# A helical minibinder against a Ferrovibrio PAS domain protein

The starting design is an 85-residue minibinder that lays two helices against a PAS domain-containing protein from Ferrovibrio, whose sequence here may be just one domain. Every structure and every effect on binding comes from computational prediction, with nothing measured.

Target: MQAYLEKAGVVDAFACEATMAPPGCWPDLQEPRFLHVLRHWAERRQSVDGKPGVRTPRSAIDPGAIRNCLPNVWIYQYLPDEDDFVCTLSGEGVNQAWGQSLIGKRVSSIMPAAIRDRVLLLYRSMLMMPAVQFSQRRILPNDGVTQSADRLIVPLSRDDGSPYGIFGVTIYHLGKQITFGDPRDIQGNVTFYDCNTLPQTLP

Starting design: MKKLIQFLEFLIWLLKKVFRDHVEQFFRQVKELFEKADIDDPESLEKLEKQVMKAYKKFKRRILKNLKIILEMAEEFLEKMEEEE

Predicted starting complex, target first:
């Protein structure tokens, strides 16, 4: 399973083309499931001390409102004492892609060693800033199976406004073979959107 | 051109958050340790010294690890820019 996810470009997703979006922009999302989750999150952002909301309480996430997304969603709760994240929710599509049930698993235990510390750094940073992350990765064919994953991640708070964790939607594209002439044909980007500057209007 | 600026903004974003958060956490932890210590008790002072050193080693390890990762990302970006020339 770890080699499978390395082939799916998890390493490249955090290595090559990470950028910060201009202030005041929503991600330009075409996939309805991403848009549904982002809109659901955005409308439930919680104001703290009279300031515009920058995170959404975990308790405000309503599975019924995003029912069509549930196979692809996951939640990692931040564990400050461990500087790690633990999965508290994982859809069946996510579990199938990882070949295991993720609930109760730590990021440090399931991520390949080559990317583990980078993933933890970026997940913690987007939680604490906070920021929305959108990434698109495609990996060159391996074993005749094309691997790609598109991912939206949003930060969650506790009810008192303190950081709780991150809520993600991952859509895997498996089972199609792509022939490449140049082995360096890697397509990928990761964009971070500073939640302090997101529009108050909905995406 | 815009790609470089966007990457630099990302690096600045990471550096600000990583260093600020860890530095603030370390000083808060040290402050709490000093507030709990009985400075008139030699055994309490010895415990305080060990706890502060432990907190510093943890902070140092975290900062160095994160800085290494950030530098690796910067090097990977620069290599990609050179290939595009």
């Amino acid at each position: 399973m770890q080699a499978y996810l390395e082939k799916a470009g998890v390493v490249d997703a955090f290595a090559c083309e990470a950028t910060m979006a201009p202030p005041g922009c929503w991600p330009d999302l075409q996939e309805p499931r991403f848009l549904h989750v982002l809109r659901h999150w955005a409308e439930r952002r919680q104001s703290v001390d009279g300031k515009p909301g920058v995170r959404t309480p975990r308790s405000a996430i309503d599975p019924g409102a995003i029912r069509n997304c549930l196979p692809n969603v996951w939640i990692y709760q931040y564990l400050p004492d461990e500087d790690d994240f633990v999965c508290t929710l994982s859809g069946e599509g996510v579990n199938q892609a990882w070949g295991q049930s993720l609930i109760g698993k730590r990021v440090s235990s399931i991520m390949p060693a080559a990317i583990r510390d980078r993933v933890l750094l970026l997940y913690r940073s987007m939680l604490m800033m906070p920021a929305v992350q959108f990434s698109q990765r495609r990996i060159l064919p391996n074993d005749g199976v094309t691997q790609s994953a598109d991912r939206l991640i949003v930060p969650l708070s506790r009810d008192d406004g303190s950081p709780y964790g991150i809520f993600g939607v991952t859509i895997y594209h498996l089972g199609k073979q792509i022939t490449f002439g140049d082995p360096r044909d890697i397509q990928g980007n990761v964009t971070f959107y500073d939640c302090n500057t997101l529009p108050q209007t909905l995406p | 051109m815009k790609k470089l600026i966007q990457f630099l903004e990302f690096l600045i974003w990471l550096l600000k958050k990583v260093f600020r958060d860890h530095v603030e956490q370390f000083f808060r932890q040290v402050k709490e340790l000093f507030e709990k210590a009985d400075i008139d008790d030699p055994e309490s002072l010895e415990k305080l010294e060990k706890q502060v050193m432990k907190a510093y080693k943890k902070f140092k390890r975290r900062i160095l690890k994160n800085l290494k990762i950030i530098l690796e990302m910067a090097e990977e970006f620069l290599e990609k820019m050179e290939e595009e020339e």

The binder's first helix puts Phe10, Trp13 and Leu14 on a largely hydrophobic patch, where target strand residues Ala18 to Met20 and Phe192 meet a target helix bearing Leu122 and Met129. Its second helix runs past the target's Asp117, Arg118 and Leu121, with salt bridges flanking a nonpolar middle.

## The hydrophobic patch and the target helix

The first mutant is Phe10Met + His22Asn. The binder's Phe10 rests on target Ala18, Thr19, Met20, Leu122 and Phe192, while His22 grazes Arg124. With these edits, the binder likely ranks alongside the starting design, which remains the running best. Met10 keeps all those partners except Leu122, and Asn22 has no steady contact. A long, flexible hydrophobe apparently stands in for the ring.

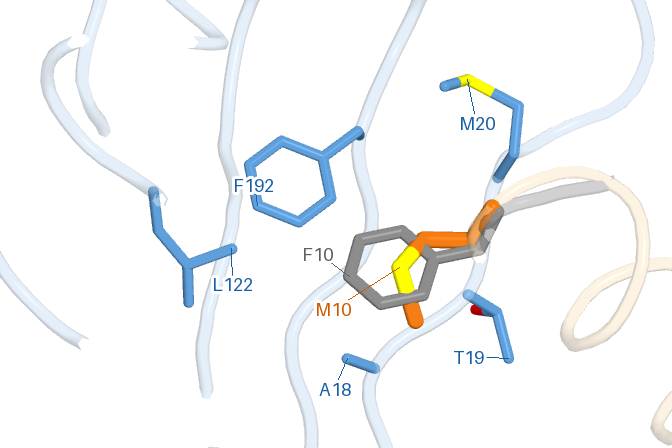
Phe10Met beside Ala18, Thr19, Met20, Leu122 and Phe192, with the old side chain gray, the new one orange and target residues blue. Each close-up shows one of several predicted models, with close polar atoms joined by dashes; the text follows the consensus of the predictions, so the two can differ.

Next is Gln6Arg + Ile69Thr. Gln6 lies on target Thr19 and makes a backbone hydrogen bond with Met20; Ile69 lies against Asp117, Arg118 and Leu121. The model suggests that the pair enhances recognition of the target, and both edits are carried forward. Arg6 touches Thr19 and Pro22 without the backbone bond, and Thr69 keeps Arg118 and Leu121. The binder's Arg62 trades its Asp83 salt bridge for a hydrogen bond to the Asp81 backbone. The helices may seat better, but neither edit can be credited alone.

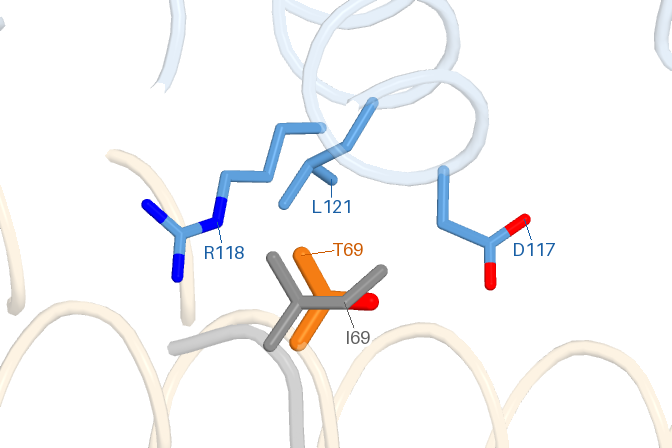
Ile69Thr beside target Asp117, Arg118 and Leu121.

Lys65Ala shortens a lysine that leans on target Asp117. Predicted binding is lower than for the running best, so the lysine stays. Ala65 makes no steady contact, and Arg62 reverts to its earlier pairing. Asp117 probably favors a long, positive neighbor, and a methyl group supplies neither reach nor charge.

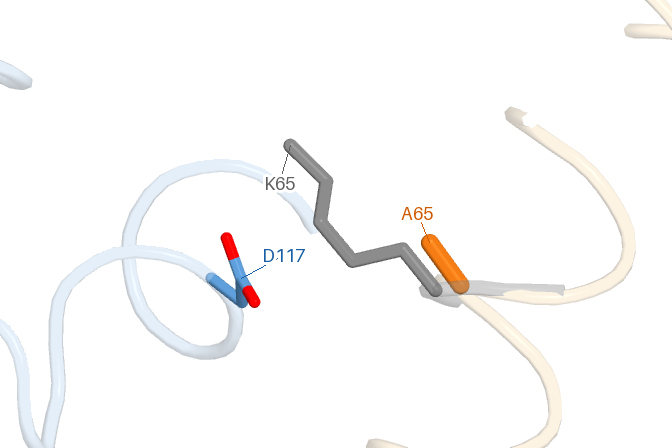
Lys65Ala beside target Asp117.

Lys17Ala makes the same substitution on the first helix, where Lys17 touches target Ser125, Met128 and Met129 and hydrogen-bonds to the Met128 backbone. Introducing it is expected to raise binding, and it joins the running best. Ala17 still meets Ser125 and Met129, while the binder's Arg20 takes over the backbone bond and settles on Met129. A small residue plausibly suits this uncharged surface and leaves room for the arginine.

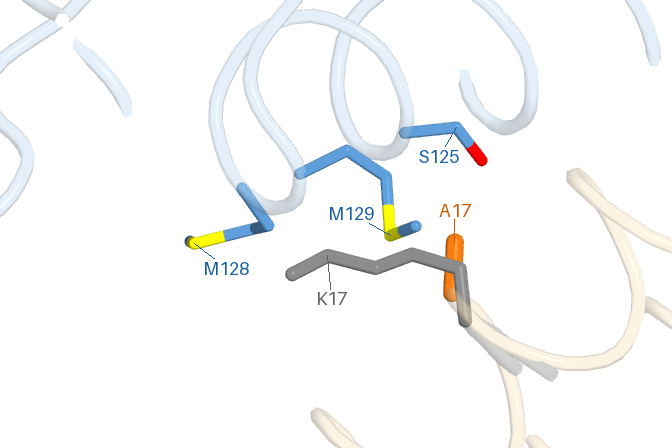
Lys17Ala beside target Ser125, Met128 and Met129.

## The rim and the binder's outer positions

Phe7Val replaces a ring that only brushes target Ala18. Modeling suggests that the binder retains its affinity, and the running best stands. Val7 lightly touches Ala18 and Thr19, so the ring seems to contribute little.

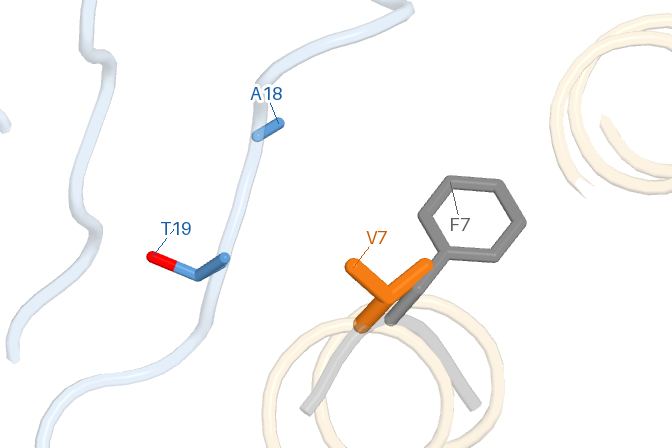
Phe7Val beside target Ala18 and Thr19.

Met53Lys changes a second-helix residue with no steady target contact. This mutant is predicted to bind about the same and is not kept. Lys53 also stays clear of the target, presumably too distant for its charge to matter.

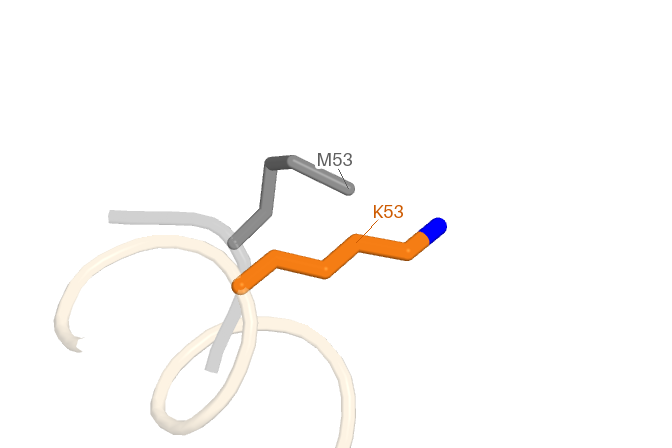
Met53Lys, with no target residue close enough to be drawn.

In Phe7Trp + Asp21Arg, Phe7 again starts at the edge of target Ala18, while Asp21 touches Met128 and forms a salt bridge with Arg124. With these edits, the binder likely ranks below the running best, and both are dropped. Trp7 merely skims Cys16 and Ala18. Arg21 gains a hydrogen bond to Tyr78 and a salt bridge with Asp83, but sits close to Arg124, and the binder's Arg20 loses its backbone bond. Charge repulsion may outweigh the new contacts, though the bulky tryptophan could share the blame.

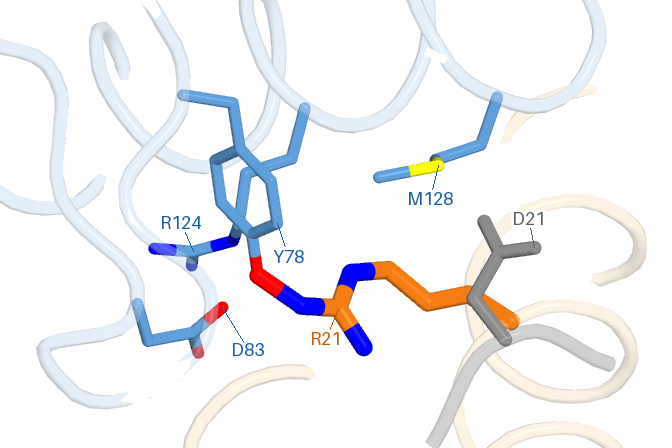
Asp21Arg among target Tyr78, Asp83, Arg124 and Met128.

Gln25Asn trims a side chain that only just reaches target Pro80. The model suggests that recognition is essentially unaffected, so the edit is left behind. Asn25 has no steady contact, and Arg20 again loses its bond to Met128, which suggests that neither interaction is decisive.

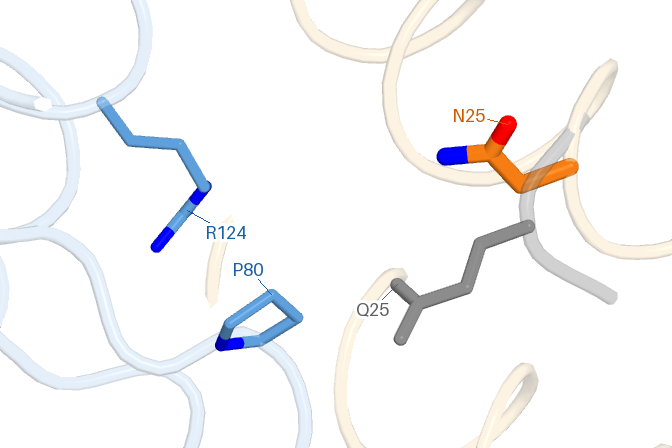
Gln25Asn near target Pro80 and Arg124.

## Around Arg118 and the target's leucines

Lys3Phe + Glu76Asp alters two salt bridges, Lys3 with target Glu17 and Glu76 with Arg118. Predicted binding is steady, and the running best is unchanged. Phe3 gives up its bridge and grazes Thr19, while Asp76 holds Arg118 and adds contact with Ala15. Either acid appears to serve at 76, and the charge at 3 looks dispensable.

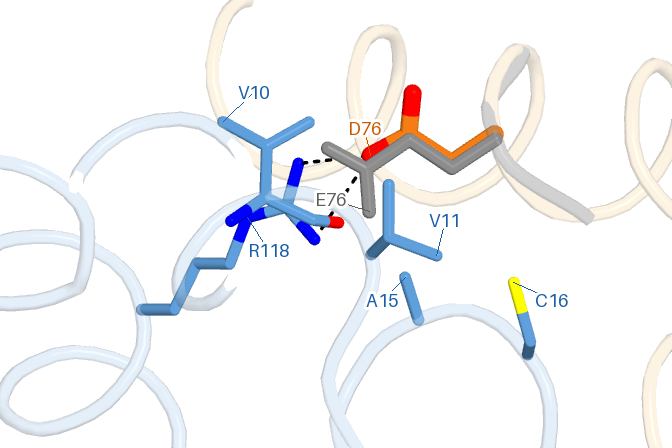
Glu76Asp near target Ala15, Cys16 and Arg118.

In Val18Ala + Met73Leu, Val18 starts in faint contact with target Leu121, and Met73 lies on Arg118. Introducing the pair should leave binding intact, by the prediction, and neither edit is adopted. Ala18 of the binder brushes Leu121 and Arg124, and Leu73 still covers Arg118, probably because either hydrophobe suits the arginine's aliphatic stem.

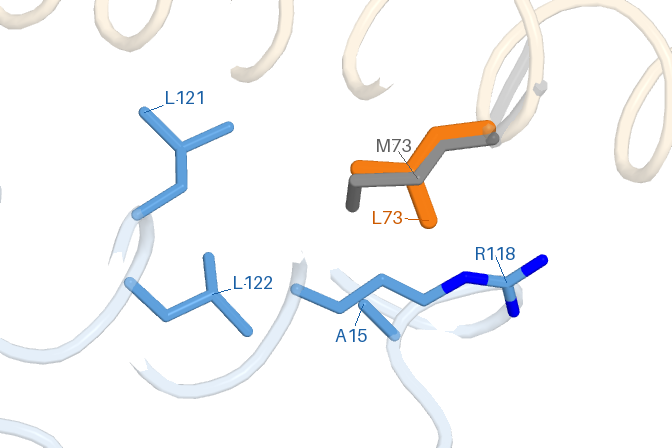
Met73Leu among target Ala15, Arg118, Leu121 and Leu122.

Arg6Val + Leu14Asp changes the residue on target Thr19 and the one nestled against Leu121 and Leu122. Modeling suggests that the binder loses a great deal of affinity, and the mutant is discarded. The model cannot place it reliably, so there are no new contacts to read. Burying a carboxylate against two leucines is the likeliest cause, although valine, a poor helix former, may contribute.

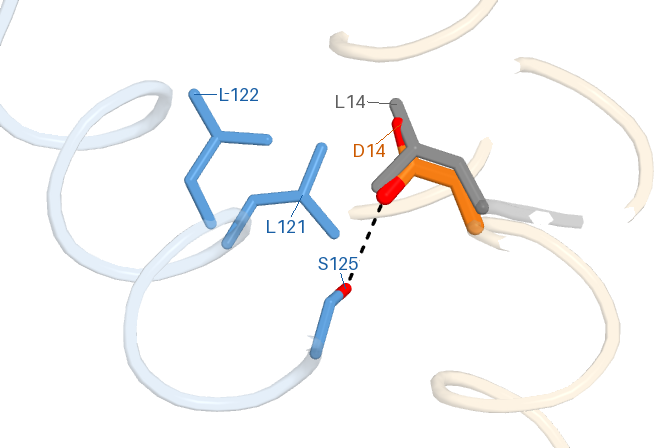
Leu14Asp beside target Leu121, Leu122 and Ser125.

## Arg124 and the edges of the site

Asp21Thr + Asn66Asp touches both helices: Asp21 pairs with target Arg124 and contacts Met128, while Asn66 rests on Leu121. This mutant is predicted to bind better and becomes the running best. Thr21 keeps only Met128, and Asp66 picks up the Arg124 salt bridge while staying on Leu121. The acid has effectively changed helices, perhaps to a better angle on the arginine, but the two edits are not tested separately.

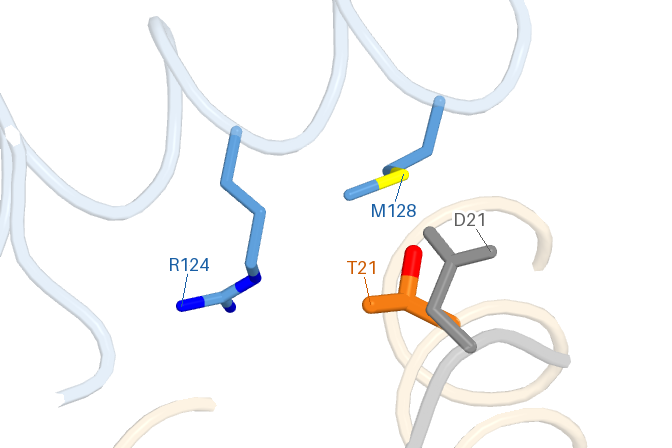
Asp21Thr beside target Arg124 and Met128.

Lys3Arg lengthens a residue that now hardly reaches target Glu17. With it, the binder likely ranks alongside the running best, so Lys3 stays. Arg3 forms a salt bridge with Glu17 as the binder's Lys80 loses its own, which looks like an even exchange.

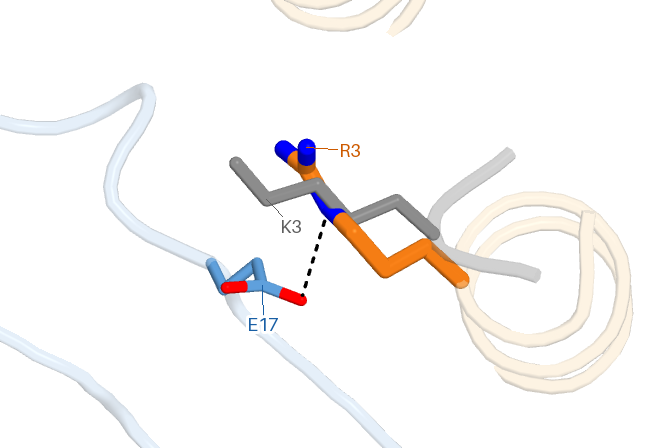
Lys3Arg beside target Glu17.

In Glu9Thr + Glu83Arg, Glu9 skims target Met20 and Glu83 has no steady partner. The model suggests no real effect on recognition, and neither edit is retained. Thr9 sits more firmly on Met20 and Arg83 remains free, so the extra contact seems too peripheral to count.

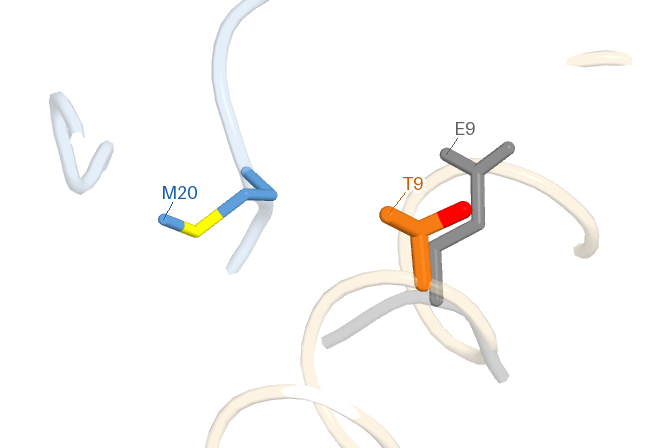
Glu9Thr beside target Met20.

## The packing faces of both helices

Gln29Lys + Thr69Val changes Gln29, which is off the interface, and Thr69, now against target Asp117, Arg118 and Leu121. Predicted binding holds level, and the running best stands. Lys29 finds no partner, and Val69 keeps the same neighbors. Valine has threonine's shape without its hydroxyl, so that group is probably unnecessary.

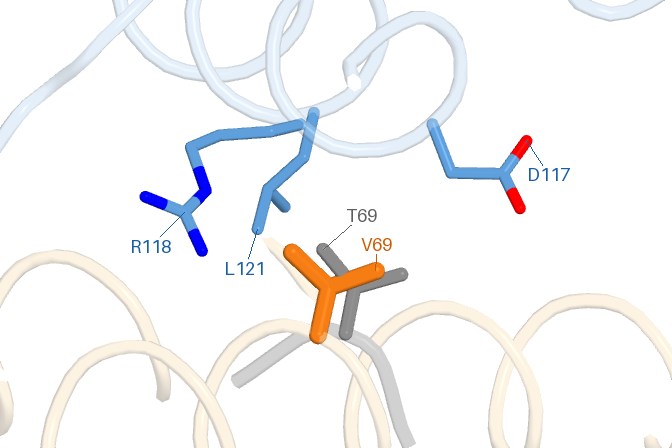
Thr69Val beside target Asp117, Arg118 and Leu121.

Phe10Ala + Glu24Tyr removes the ring lying on target Ala18, Leu122 and Phe192, and replaces a glutamate with no steady contact. The pair is expected to lower binding and is set aside. Ala10 reaches only Ala18 and Thr19, the binder's Leu14 slips off Leu121, and Tyr24 stays off the target. Since methionine was tolerated at 10, lost hydrophobic bulk is the likely explanation.

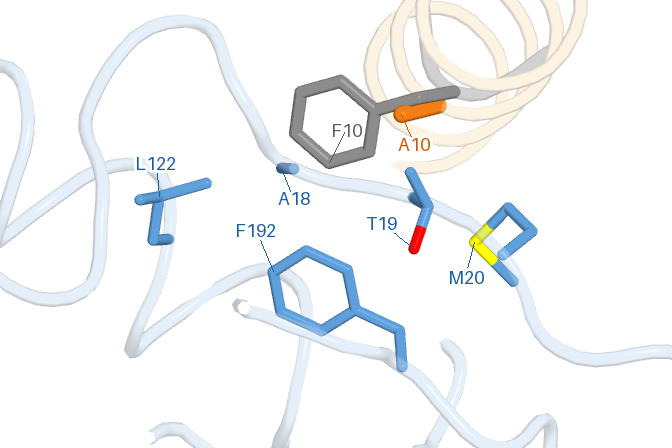
Phe10Ala beside target Ala18, Thr19, Met20, Leu122 and Phe192.

## What this target wants

The best design overall carries Gln6Arg + Lys17Ala + Asp21Thr + Asn66Asp + Ile69Thr. It is predicted to bind far better than the starting design, with a confidently modeled interface.

Final design: MKKLIRFLEFLIWLLKAVFRTHVEQFFRQVKELFEKADIDDPESLEKLEKQVMKAYKKFKRRILKDLKTILEMAEEFLEKMEEEE

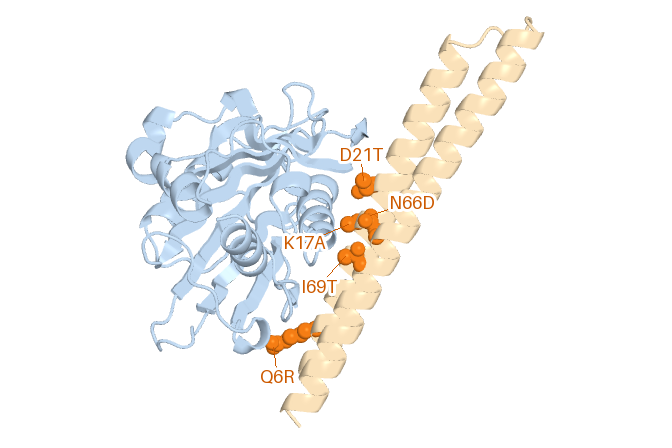
The final complex, with the target pale blue, the binder pale orange and side chains that differ from the start as orange spheres.

The predictions favor a hydrophobic core on the first helix: a large nonpolar residue at 10 over target Ala18, Leu122 and Phe192, and leucine at 14 against Leu121 and Leu122. Trp13 spans target Met20, Met129 and Phe192, though it is never varied. Alanine is preferred to lysine at 17, and Arg6 and Thr21 belong to favored pairs of edits.

On the second helix, they favor complementary charges: Lys65 for target Asp117, and Asp66, together with the neutral Thr21, for Arg124. Either acid at 76 pairs with Arg118. Between these, threonine or valine fits at 69, and methionine or leucine at 73.

The changes to avoid are alanine at 65 and, judging from paired edits, an acid at 14, a tiny side chain at 10 and a positive charge at 21 beside Arg124. Extra contacts at the rim bring little predicted benefit.